# Nanobody variants against the S4 RNA-binding domain of Cutibacterium acnes uS4

Target, from small ribosomal subunit protein uS4: SRLDNVVYRAGLAATRRQARQMVSHGHFLVNGKKVNIPSYRVSTHDIIDVREKSKDLPPIVIARETF

Starting nanobody: QVQLVESGGALVQPGGSLRLSCAASGFPFTVTNERWYRQAPGKEREWVAAISRKSRTPTYEDSVKGRFTISRDDARNTVYLQMNSLKPEDTAVYYCAADQKIILVDLSIIIYIFHWGQGTQVTVSS

Predicted structure:
Amino acid sequence: SRLDNVVYRAGLAATRRQARQMVSHGHFLVNGKKVNIPSYRVSTHDIIDVREKSKDLPPIVIARETF
Amino acid sequence: QVQLVESGGALVQPGGSLRLSCAASGFPFTVTNERWYRQAPGKEREWVAAISRKSRTPTYEDSVKGRFTISRDDARNTVYLQMNSLKPEDTAVYYCAADQKIILVDLSIIIYIFHWGQGTQVTVSS
């Protein structure tokens, strides 16, 4: 599926157009790599991280708990 | 979307107490962990405390153990940080944070979202 569609289906954007804009603005990582191409094909088992809008905030070292 | 609003920061004397609050709105049942961080001037942001929604087990950074208590009021969707025996070294902007996990089952895709509040200033000074 396209990354912008994944963003829309996850409820992160109200419209597909908004989802596309969010992706192009660089708000997402796919498997740790920044992806700003809305048509990027997301594979099964991919892990998507949403970056905070402000990059000026210090990086956060977070011990993520298990799923 | 999950939104986080902190409150309760103030100027207090050494030895004093404060309770910080972090109110969450949006779709909070997908939040898996809530956390408090702090950032003193000129220093890196550091983790202070966390609470898991599943286990409800609190964890703390060593320097605050026994002085700070994290808790959650599920009915109000609010997380608290009770800070006792405050020291000048506790002076910082305190940030609430939350982990959100969204699973698109039909695509086997997991989305992790980390949410920050805007911060509340705590100053411990005589």

The site centres on target strand I47 to V50, which the nanobody's CDR3 joins through backbone hydrogen bonds. Beside it lie a helix carrying target V6, R9 and A10 and a loop carrying target I62. Binder D106 forms a salt bridge with target R9.

All structures and binding effects here are a model's predictions, not measurements. Numbering is sequential along each chain, and residues are the binder's unless assigned to the target. Each trial mutates the incumbent, the best design so far.

## Trial 1: I102->F and F114->N

In CDR3, I102 grazes target A10 and L12, while F114 rests against target I62. The variant is predicted to bind worse and is dropped. It has no reliable pose, so contacts cannot explain the loss.

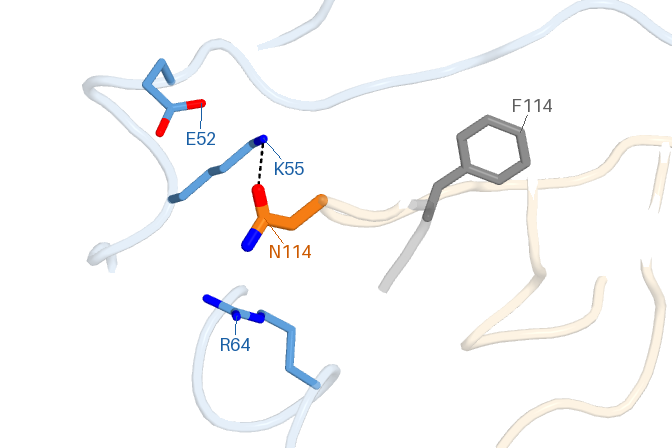
F114->N near target E52, K55 and R64 (blue), with the old side chain gray, the new one orange and the old binder overlaid on the new pose. Here and below, any dashes link polar atoms that lie close in one sampled model; the text counts only contacts that most of the models share.

## Trial 2: I113->V and F114->S

I113 contacts target L12 and V50, and F114 contacts target I62. Computed binding is about level, so the incumbent stays. V113 keeps both partners, while S114 meets target R51 in a shifted pose. A new contact between N33 and target I62 may offset the missing ring.

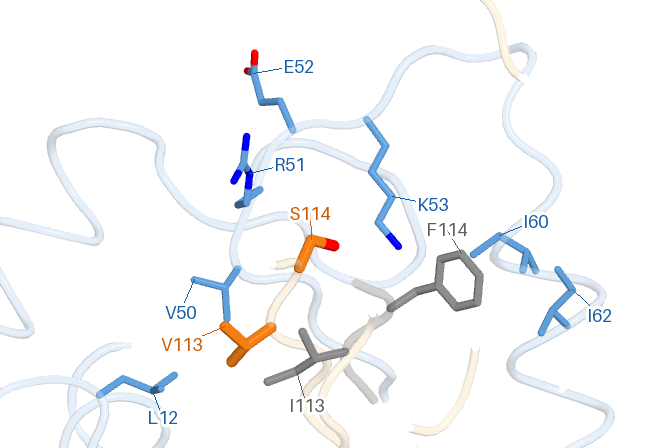
I113->V and F114->S among target L12, V50, R51 and I62.

## Trial 3: R56->G and L104->F

R56 in CDR2 has no stable partner, and L104 in CDR3 covers target V6, R9 and A10. The pair is predicted to improve binding and is carried forward.

F104 covers the same patch, perhaps more fully with its broad ring, though neither mutation is tested alone. The pose also shifts: I110 replaces S108 as the backbone partner of target H45.

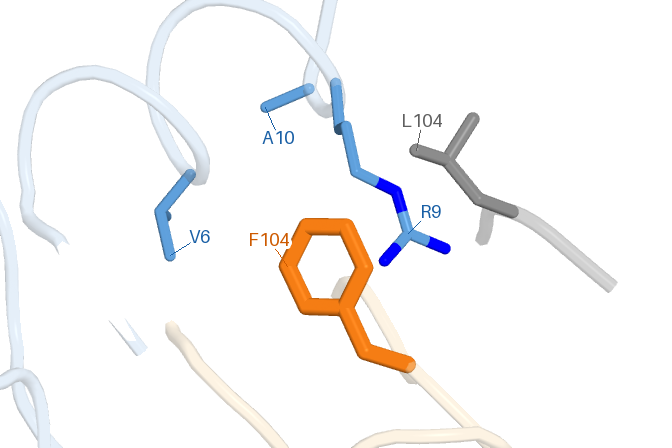
L104->F beside target V6, R9 and A10, with the old binder overlaid on the new pose.

## Trial 4: F104->Y and I110->S

F104 lies on the target helix, while I110 leans on target H45 and hydrogen-bonds through its backbone to target T44 and H45. This variant underperforms in silico. In a different pose, Y104 hydrogen-bonds to target R9 but leaves target A10, and S110 pairs with target D46 and I48. Either hydroxyl may encourage a poorer alignment.

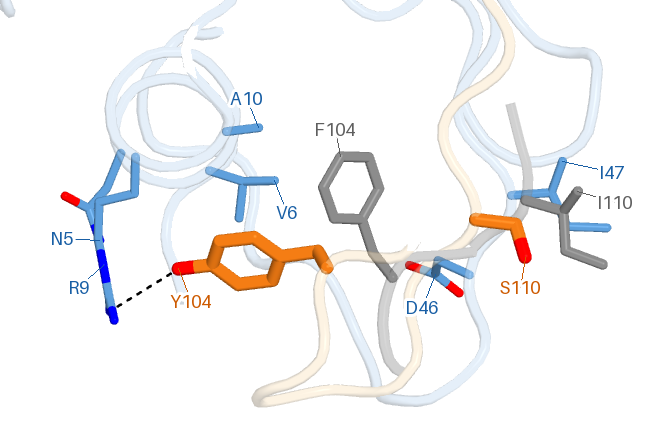
F104->Y and I110->S near target V6, R9, D46 and I47, with the old binder superposed.

## Trial 5: R35->H and I109->H

R35 in CDR1 hydrogen-bonds to the backbone of target E65, and I109 in CDR3 sits against target T44. Computed binding goes down sharply. No dependable pose emerges, so a poor fit of the polar ring at 109 is only a guess.

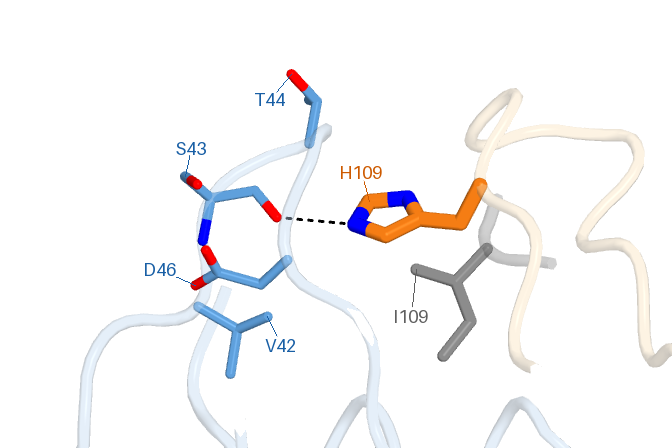
I109->H near target V42, S43, T44 and D46, with the old binder superposed.

## Trial 6: R35->D and F104->M

R35 reaches the backbone of target E65, and F104 spans target V6, R9 and A10. Predicted binding hardly changes, and neither mutation is kept. The nanobody sits differently, with D35 unengaged and M104 on target R9 and A10. This suggests that the arginine's bond is dispensable and that a flexible nonpolar side chain can serve at 104.

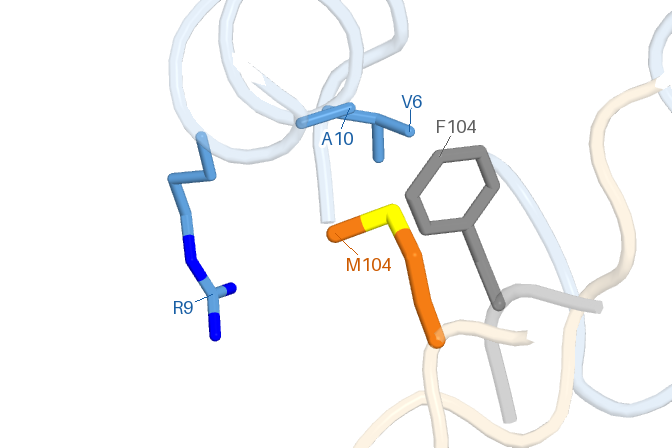
F104->M beside target V6, R9 and A10, with the old binder superposed.

## Trial 7: Q100->F and I113->L

Q100 in CDR3 makes no lasting contact, while I113 touches target L12. The variant is predicted to bind far worse and cannot be placed reliably. Leucine lacks the strand-favoring beta branch of isoleucine and the tolerated valine, which may matter, but F100 could also be responsible.

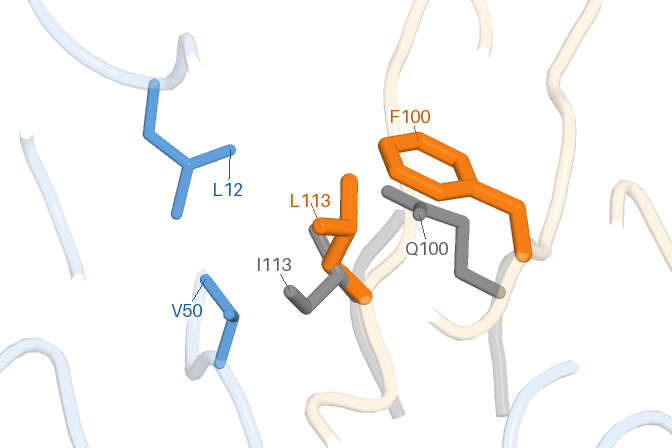
I113->L and Q100->F with target L12 and V50, the old binder superposed.

## Trial 8: F29->Y and I110->T

F29 in CDR1 has no regular partner, and I110 lies along target T44 and H45. Computed binding goes up slightly, making this the incumbent. T110 keeps both backbone bonds but loses the packing against target H45, and Y29 stays unengaged. Threonine, unlike serine, retains a beta branch, though the contacts do not explain the gain.

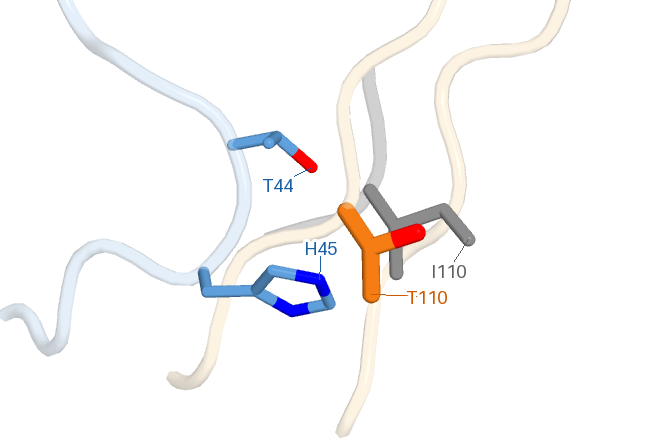
I110->T beside target T44 and H45.

## Trial 9: Q100->Y and S108->G

Within CDR3, Q100 only brushes target L12, as S108 does target T44. The variant outperforms the incumbent in silico by a wide margin and replaces it.

Both new residues remain peripheral. Elsewhere, I113 gains target I48, and framework R45 moves from target P58 to target I60. Glycine may let the loop turn more easily, but its effect cannot be separated from the tyrosine's.

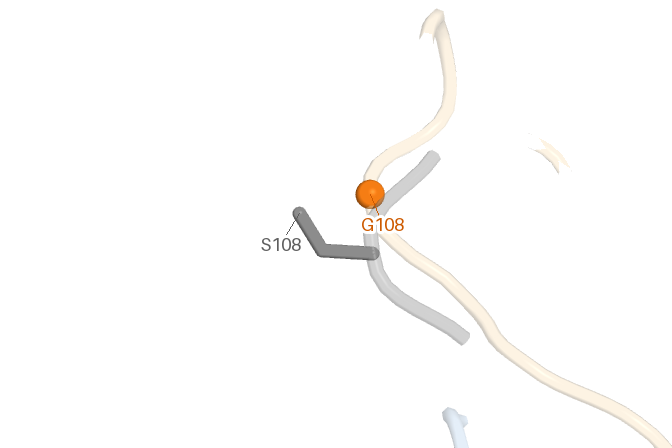
S108->G, with no target residue near enough to draw.

## Trial 10: I102->R and I109->L

I102 rests on target A10, and I109 on target T44. The result is a near tie in silico, and the incumbent stands. R102 adds a hydrogen bond to the backbone of target R9, and L109 spreads across target V42 to T44. Lost contacts, including F104 with target V6 and I113 with target I48, may cancel these gains.

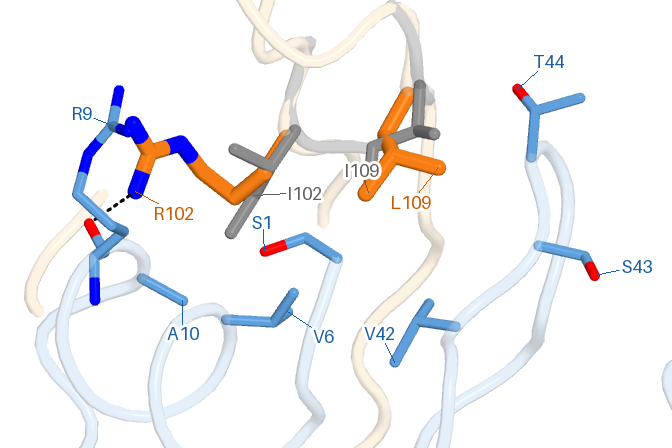
I109->L and I102->R among target R9, A10, V42, S43 and T44.

## Trial 11: Y112->R and F114->N

Both aromatic residues pair with the target backbone between target D46 and V50. Y112 also covers target H45 and I47, while F114 now contacts target I47, D49, I62 and F67. The mutations are predicted to impair binding severely. No trustworthy pose results, plausibly because polar side chains cannot replace the rings' packing.

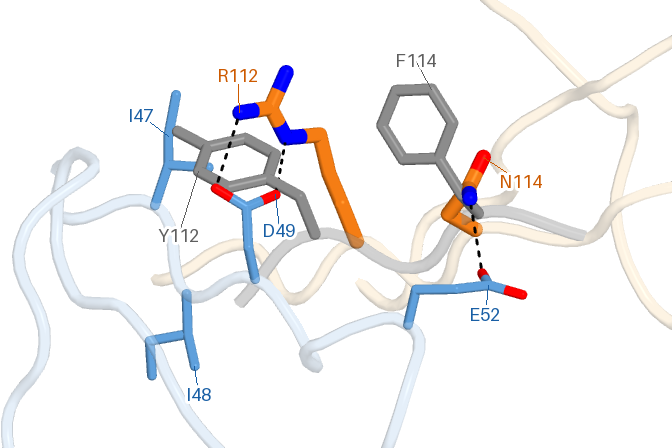
Y112->R and F114->N near target I47, I48, D49 and E52, with the old binder superposed.

## Trial 12: F104->L and F114->S

F104 covers the target helix, and F114 bridges the target's strand and I62 loop. Computed binding goes down steeply. L104 keeps the helix contacts, but in a different pose S114 loses the strand pairing and only skims target E52 and I60 to I62. Serine was tolerated in trial 2, perhaps because position 114 did less in the starting alignment.

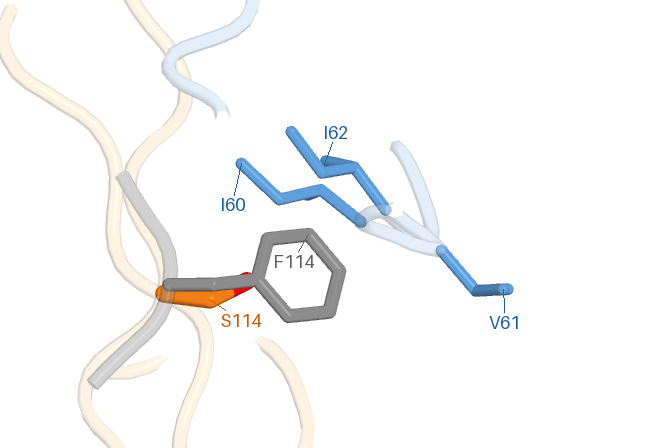
F114->S near target I60, V61 and I62, with the old binder superposed.

## Trial 13: R35->H and F114->M

R35 now hydrogen-bonds to target T66, and F114 nestles among target I47, D49, I62 and F67. This pair is predicted to bind worse. H35 meets target F67, while M114 preserves the backbone bonds but packs only against target D49. Strand pairing alone seems not to replace the ring, although H35 may contribute.

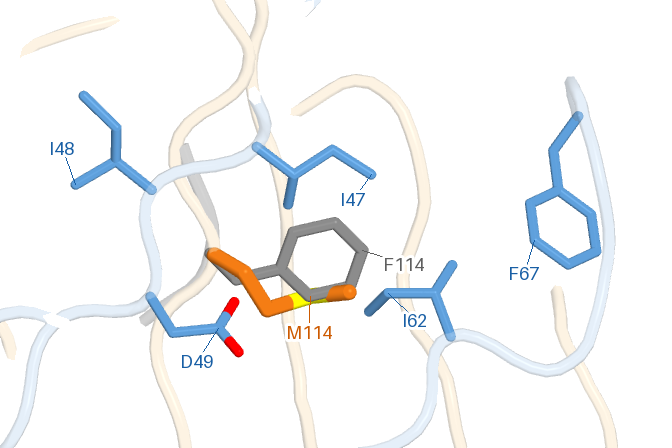
F114->M among target I47, I48, D49, I62 and F67.

## Trial 14: F104->I and F114->I

The two rings cover the target's helix and strand, respectively. Their replacements underperform in silico. I104 touches only target R9, and I114 keeps its backbone bonds but loses target I47 and F67. Isoleucine probably lacks the reach needed at one or both sites.

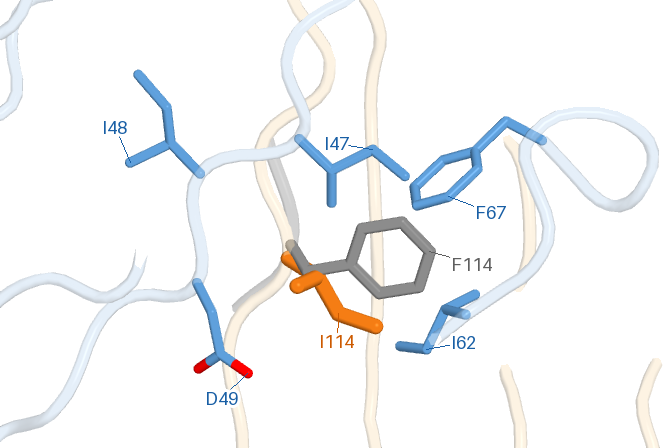
F114->I among target I47, I48, D49, I62 and F67.

## The resulting design and what the target favors

The best design comes from trial 9: QVQLVESGGALVQPGGSLRLSCAASGFPYTVTNERWYRQAPGKEREWVAAISRKSGTPTYEDSVKGRFTISRDDARNTVYLQMNSLKPEDTAVYYCAADYKIIFVDLGITIYIFHWGQGTQVTVSS

It carries F29->Y, R56->G, Q100->Y, L104->F, S108->G and I110->T. It is predicted to bind far better than the start, with moderate confidence in the modelled interface.

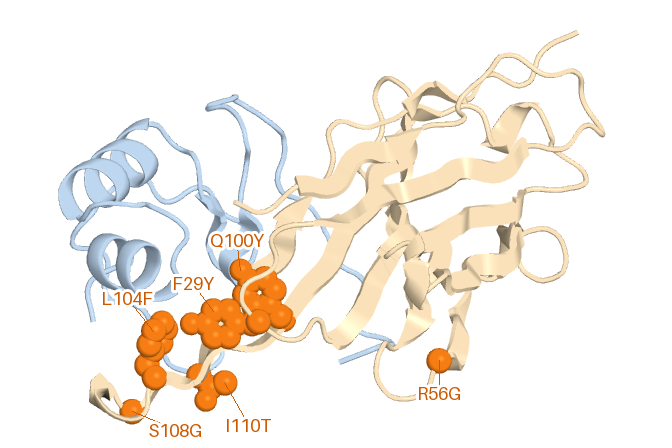
The final complex, with the target pale blue, the binder pale orange and side chains that differ from the start as orange spheres.

The predictions favor a CDR3 that pairs its backbone with target H45 to V50 through positions 110, 112 and 114. They prefer aromatic rings at 112 and 114, with beta-branched residues at 110 and 113. On the target helix, they favor phenylalanine or possibly methionine at 104, with D106 retained opposite target R9. Y100 and G108 are best kept together, since their benefit was computed as a pair.

In this alignment, the clearest thing to avoid is a small or polar residue at 114, and even methionine and isoleucine appear only in variants with worse predicted binding. Every trial changes two residues, so each single-position preference remains an inference.